# Mutating a nanobody against a Persicobacter DUF2141 protein

The target was a DUF2141 domain-containing protein from Persicobacter.

Target sequence: MRTLITLILLSFACAAQAQSSLVVNVKGLSGPEGKVLFALFSTEEGFPKEWDKAYKQGNLSFSDGACRIVFDDLPEGTYAMMVAHDENDNGKIDTNFIGMPKEAVGISNYPKMGKPDFQKAKFTMNGQDKKTIEITVEKIFG

Starting nanobody, numbered sequentially along the chain: DVQLVESGGGLVQPGGSLRLSCAASESISDLWFMAWYRQGPGEQRELVAVILSDGGTDYADSVKGRFTISRDNAKNMVYLLMSNLRPEDTAVYYCNRGSSAPWGQGTQVTVSS

In silico complex, binder last:
Amino acid sequence: MRTLITLILLSFACAAQAQSSLVVNVKGLSGPEGKVLFALFSTEEGFPKEWDKAYKQGNLSFSDGACRIVFDDLPEGTYAMMVAHDENDNGKIDTNFIGMPKEAVGISNYPKMGKPDFQKAKFTMNGQDKKTIEITVEKIFG
Amino acid sequence: DVQLVESGGGLVQPGGSLRLSCAASESISDLWFMAWYRQGPGEQRELVAVILSDGGTDYADSVKGRFTISRDNAKNMVYLLMSNLRPEDTAVYYCNRGSSAPWGQGTQVTVSS
Repeated sequence: MRTLITLILLSFACAAQAQSSLVVNVKGLSGPEGKVLFALFSTEEGFPKEWDKAYKQGNLSFSDGACRIVFDDLPEGTYAMMVAHDENDNGKIDTNFIGMPKEAVGISNYPKMGKPDFQKAKFTMNGQDKKTIEITVEKIFG
Repeated sequence: DVQLVESGGGLVQPGGSLRLSCAASESISDLWFMAWYRQGPGEQRELVAVILSDGGTDYADSVKGRFTISRDNAKNMVYLLMSNLRPEDTAVYYCNRGSSAPWGQGTQVTVSS
């Protein structure tokens, strides 16, 4: 009497969520090395000042007058991004007497500095995208 | 490119007043802000006063209560009314719309004791 054990392998087909890759090239950095601070917002809430409400935030060191920030697993959606050159390496954006950044800052979709506005700054990530953007930093007050 | 021309500087005694003017070559109504800066002898240029597009203003502590920034969008003018001037206010005064905009020649203010 042969007992047939049928092993049924249940494979779960995980539908791959549409995920995007974003490369951010930061330009306008003064000096050959330093640190860049960034915040990637997925909603208007907290943009541009409340970085603890950003979808992602962090920092990167650079050594060639250029900085490249990579996000590999971005969900589909709308985003806006802030960057700052942390010239004194204190991990914070230093501000002047009116609470505006003293150091060079940049915003997505802002080829020239202007009043931060999420609707102007926003860009979309549409599944399987491999998007590259440039953000130029500059000092607001010169 | 917006050109800015500063005027109204001069020689004044301590306690005196001057009004500086900044004439813009193009409309200023859409600019995020306009600002006055100054650079004293051997010093770096410093921010003195800011006026935002919504009319909000702020000042460096060293001039607060003595200086008033204002703007006239119809004339494309920004003003700095300086009162109760002190010798330490001696500087070349510049207006600018910030960031990478070119600097004008400025206007000299001299407060002599």

Every structure and effect described here came from a computer prediction of the interface, and none was measured.

## Round 1: G98F

G98, in the nanobody's CDR3, only grazed target I140 and F141. With phenylalanine there, the design ranked about the same, and the starting sequence remained the template, the design on which further mutations were made. F98 rested against target M113, but binder Y37 lost its hydrogen bond to the backbone of target F141, so gain and loss may have cancelled.

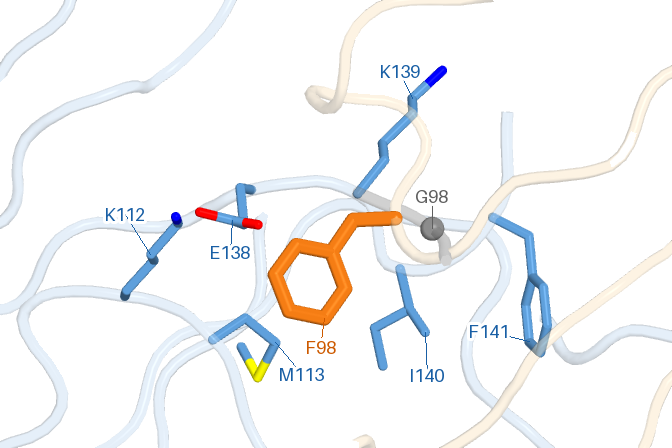
G98F near target M113, I140 and F141, with the old side chain gray, the new one orange and target residues blue. The close-ups each come from a single predicted structure, whose polar contacts are dashed; the text follows the consensus of the predictions, so the two can differ.

## Round 2: W32R and Y59D

W32 in CDR1 lay against target M100, M113, G114, K115, P116 and I140, while Y59 in CDR2 brushed target F97. The calculation disfavored the pair, which was dropped. No reliable binding pose emerged. Replacing a broad ring with a positive charge near target K115 was a plausible cause, but neither mutation was tested alone.

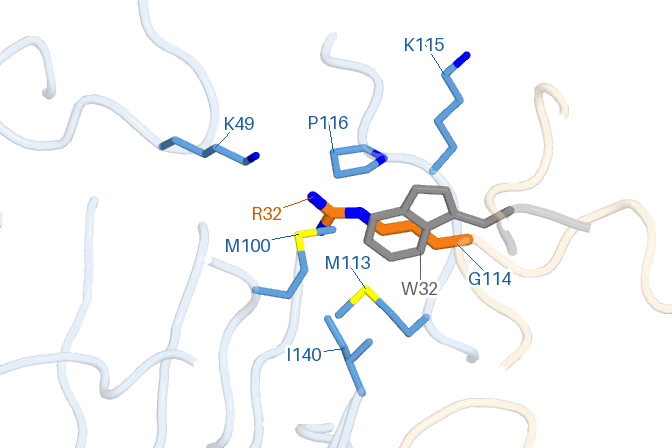
W32R with target M100, M113 to P116, and I140.

## Round 3: S99P

S99 in CDR3 shared a backbone-to-backbone hydrogen bond with target I140. Proline left the modelled interaction essentially unchanged and was not kept. Lacking a backbone NH, it gave up that bond and leaned on target F141 and G142. Binder Y37 stopped packing against target F141, and binder R97 no longer sat near the like-charged target K112. These changes apparently balanced.

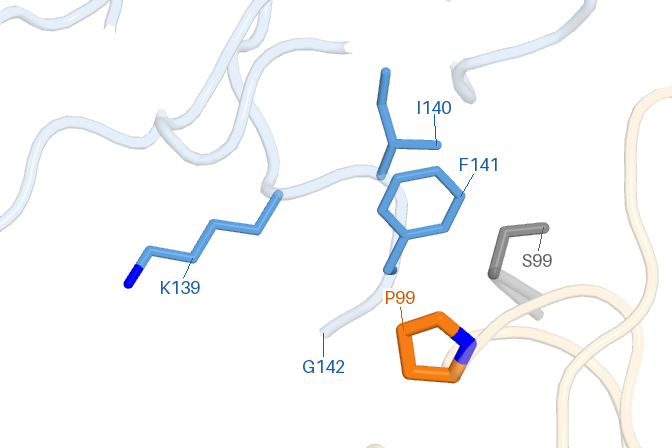
S99P beside target K139 to G142, with the old binder superimposed on the new pose.

## Round 4: D58G

D58 in CDR2 pressed against target F97 and I98. The glycine variant was predicted to bind far better and became the template. G58 made only faint contact with those residues, while binder V50 now reached target F97. Removing a charged side chain probably let this hydrophobic target loop settle against the nanobody.

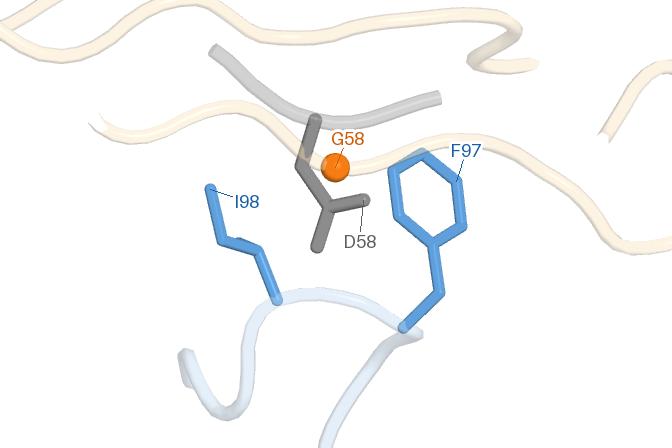
D58G beside target F97 and I98.

## Round 5: G58I

The binder's new G58, just touching target F97 and I98, was changed to isoleucine. The design ranked far lower, so glycine stayed. The complex could not be placed with confidence. Because isoleucine should suit hydrophobic neighbors chemically, the result suggested that space mattered here, beyond the removal of charge.

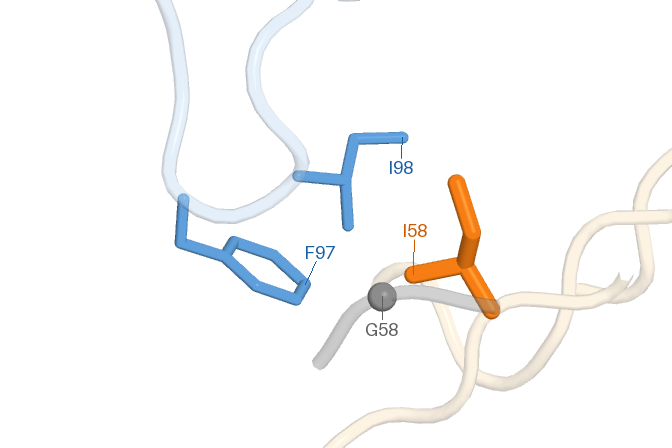
G58I with target F97 and I98.

## Round 6: F33M

F33 in CDR1 contacted target M100, I140 and F141. With methionine the modelled interface deteriorated, and the template was retained. M33 kept target I140 and F141 but lost M100, although binder Y37 gained a hydrogen bond to the backbone of target G142. A rigid aromatic ring probably filled this site better than a flexible chain.

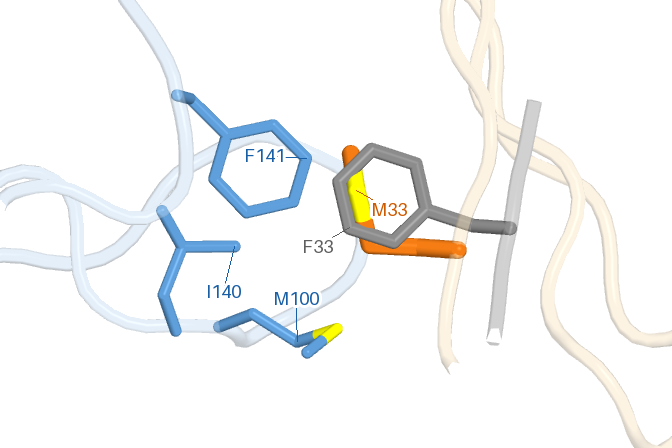
F33M among target M100, I140 and F141.

## Round 7: W32H

In the template, binder W32 covered target M100, G114, K115, P116 and I140. Histidine was predicted to bind worse and was discarded. Its smaller ring reached only target G114 and K115. Elsewhere, binder Y37 and W103 gained contacts with target G142, and binder L47 with target N96, but these apparently could not replace the lost hydrophobic coverage.

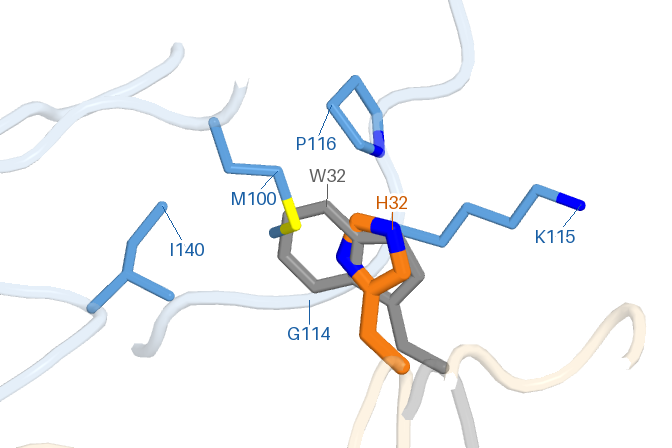
W32H with target M100, G114, K115, P116 and I140.

## Round 8: G58R and Y59D

Binder G58 lightly touched target F97 and I98, and binder Y59 skimmed that same F97. Mutating both made the modelled interaction much weaker, and neither change was kept. R58 packed against both target residues, but binder V50 lost target F97 and binder L52 lost target I98. Arginine may have propped the surfaces apart, although D59, still at the margin, could have contributed.

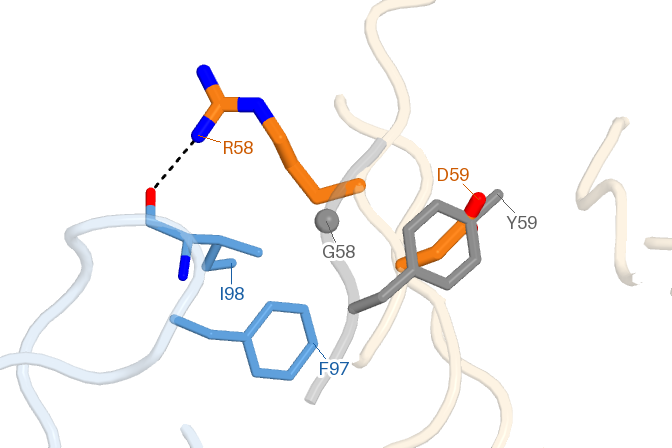
G58R and Y59D beside target F97 and I98.

## Round 9: L52W

L52 in CDR2 rested on target I98. Tryptophan ranked lower, leaving the template unchanged. W52 reached target I98, M100 and F141, but binder F33 lost target M100 and binder V50 lost target F97. The large ring seemed to win its contacts at its neighbors' expense.

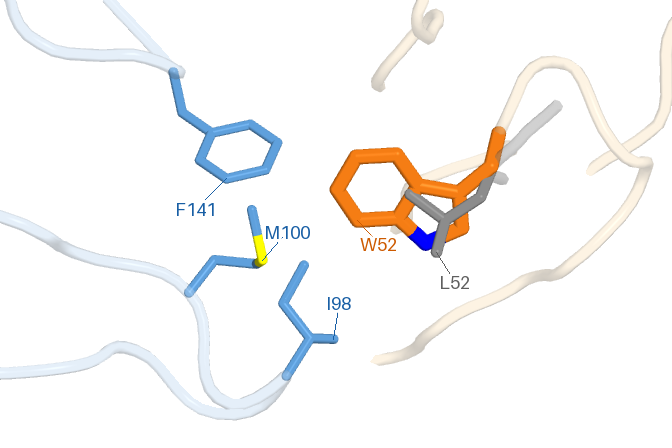
L52W with target I98, M100 and F141.

## Round 10: V50Y

V50 in CDR2 sat among target F97, I98 and F141. Tyrosine was strongly disfavored by the calculation, and valine stayed. There was no dependable pose to inspect, but a long, polar-tipped ring was probably too large for this hydrophobic junction.

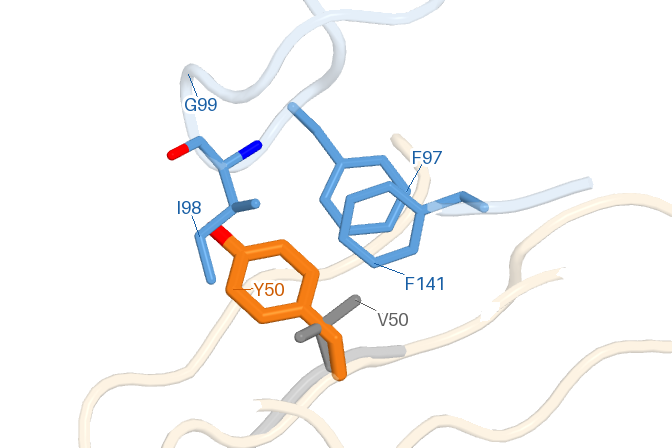
V50Y overlaid on the template's pose, near target F97, I98, G99 and F141.

## Round 11: G58T

Threonine replaced binder G58, which scarcely met target F97 and I98. The modelled interface deteriorated sharply, and the mutation was dropped. T58 packed against both residues, while binder V50 and L52 lost the same contacts as in round 8. Even a small, neutral side chain appeared to act as a wedge.

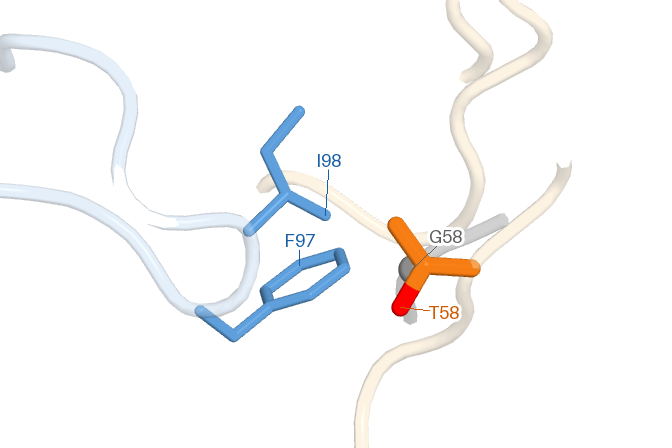
G58T beside target F97 and I98.

## Round 12: F33Y

Binder F33 lay against target M100, I140 and F141. With tyrosine the modelled interface improved, and this design became the template. Y33 lost target M100 but kept I140 and F141, adding a hydrogen bond to the I140 backbone. Binder Y37 also bonded to the backbone of target G142. That second bond had appeared in the disfavored F33M and W32H variants too, so the likelier explanation was tyrosine's combination of ring and hydroxyl.

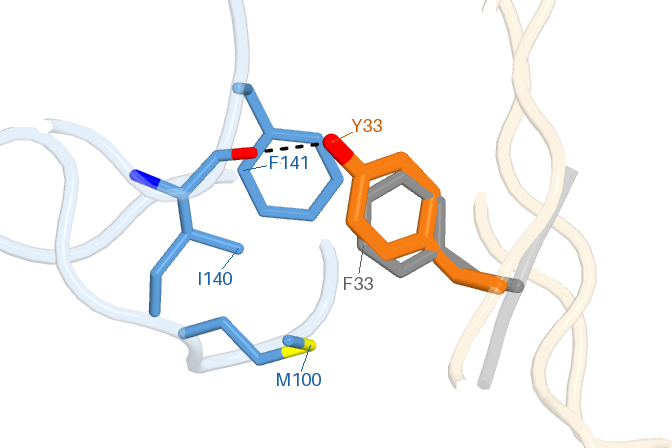
F33Y among target M100, I140 and F141.

## Round 13: T57W and Y59V

In CDR2, T57 grazed target I98 and Y59 grazed target F97. The double mutant was predicted to bind better, and both mutations entered the template. W57 and V59 remained just as peripheral, while hydrogen bonds from binder S53 to target K115 and from binder S99 to target I140 disappeared. The contacts did not explain the gain, and neither mutation could be credited separately.

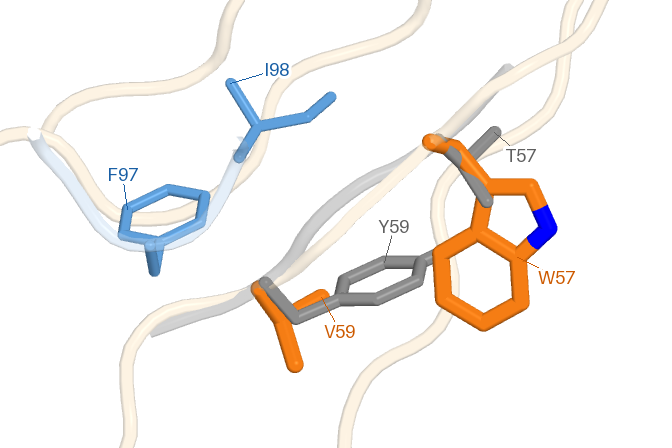
T57W and Y59V near target F97 and I98.

## Round 14: Y33I and G58I

Binder Y33 packed against target I140 and F141 and bonded to the I140 backbone, while binder G58 brushed target F97 and I98. The design with two isoleucines ranked far lower and was set aside. I33 contacted target M100, I140 and F141 without the hydrogen bond. I58 pressed on target F97 and I98, and binder V50 again lost F97. Binder S99 switched its hydrogen bond from target K139 to I140. Crowding at position 58 fitted the earlier rounds, leaving the share due to Y33I uncertain.

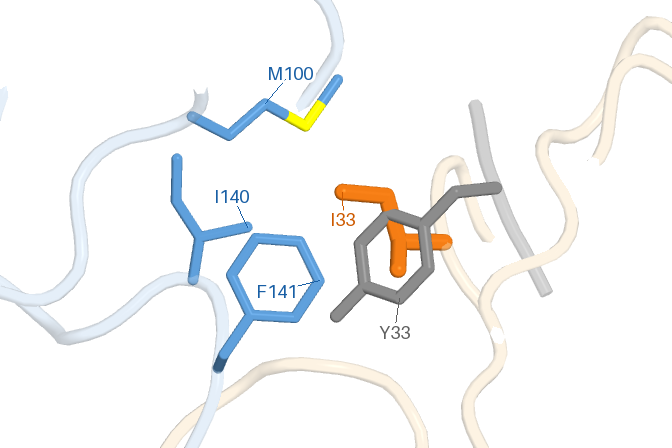
Y33I with target M100, I140 and F141.

## Round 15: D30S

D30 in CDR1 had no consistent contact with the target. The calculation was indifferent to serine, so aspartate stayed. S30 found no stable partner either, as expected for a position outside the interface.

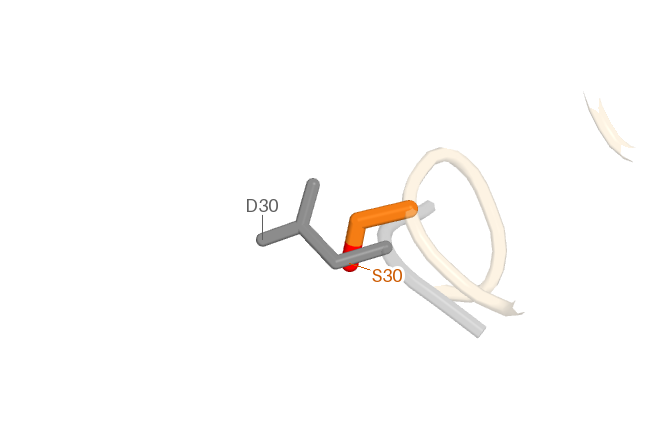
D30S, with no target residue near enough to draw.

## Round 16: S53G and G98K

S53 in CDR2 lightly touched target K115, and G98 in CDR3 lightly touched target I140. Together the mutations weakened the modelled interaction, and the template stood. G53 had no lasting contact. K98 packed against target I140 and formed a salt bridge with target E138, but also approached the positive target K112. Binder S99 regained its backbone bond to target I140. Charge repulsion or a more flexible CDR2 might have outweighed these gains.

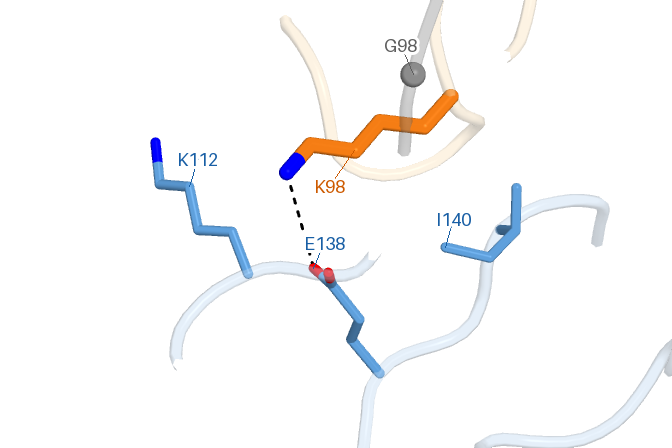
G98K with target K112, E138 and I140.

## Round 17: W32L

Binder W32 spanned target M100, M113 to P116, and I140. Leucine was predicted to bind far worse and was not adopted. It retained only target M100 and K115. Taken with histidine, this suggested that neither hydrophobicity nor aromaticity sufficed without tryptophan's breadth.

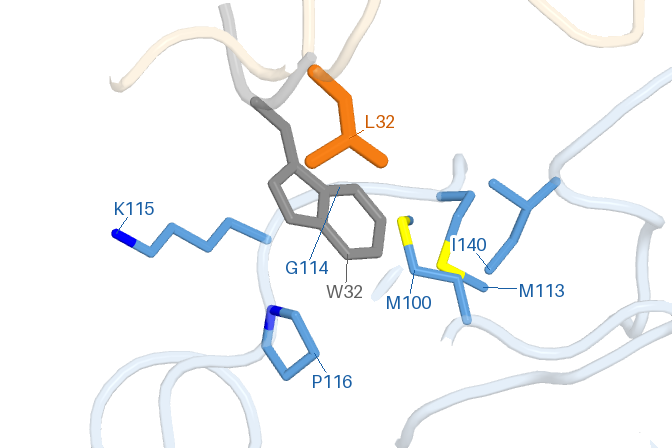
W32L with target M100, M113 to P116, and I140.

## The final design

The best design was the template from round 13, carrying F33Y, T57W, D58G and Y59V. It ranked far higher than the starting nanobody, and its interface was predicted with confidence.

Final sequence: DVQLVESGGGLVQPGGSLRLSCAASESISDLWYMAWYRQGPGEQRELVAVILSDGGWGVADSVKGRFTISRDNAKNMVYLLMSNLRPEDTAVYYCNRGSSAPWGQGTQVTVSS

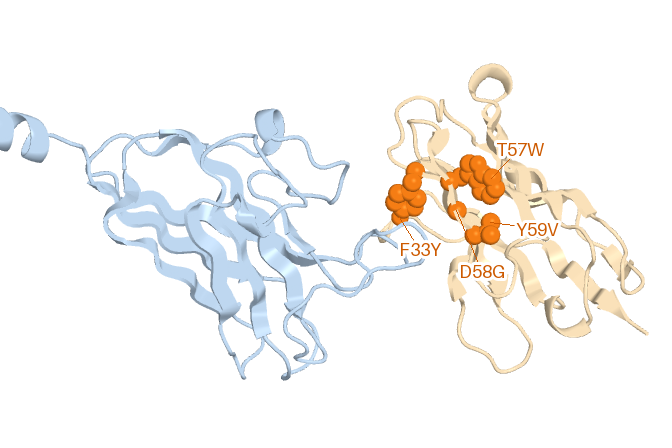
The final complex, with the target pale blue, the binder pale orange and the side chains that differ from the start as orange spheres.

## What the predictions favored

The predictions favored a largely hydrophobic binder surface fitted to the target's loops. Tryptophan was preferred at binder position 32, where it bridged target M100, M113 to P116, and I140. Tyrosine was preferred at binder position 33, combining ring packing with a hydrogen bond to the target I140 backbone. Binder Y37 and S99 added bonds to the backbone of target G142 and K139, respectively, although an earlier template tolerated proline at 99.

Around target F97, I98 and F141, the calculation favored modest aliphatic side chains at binder V50 and L52, with glycine at 58 apparently leaving room for them to pack. Framework residues L47, A60 and W103 supplied further contacts but were never varied. Binder W57 and V59 were favored as a pair, for reasons the contacts did not reveal.

The changes to avoid, by these predictions, were adding a side chain at binder position 58, putting large rings at 50 or 52, shrinking W32 and removing the ring at 33. Lysine at binder position 98 also deserved caution, though it was tested only alongside another mutation.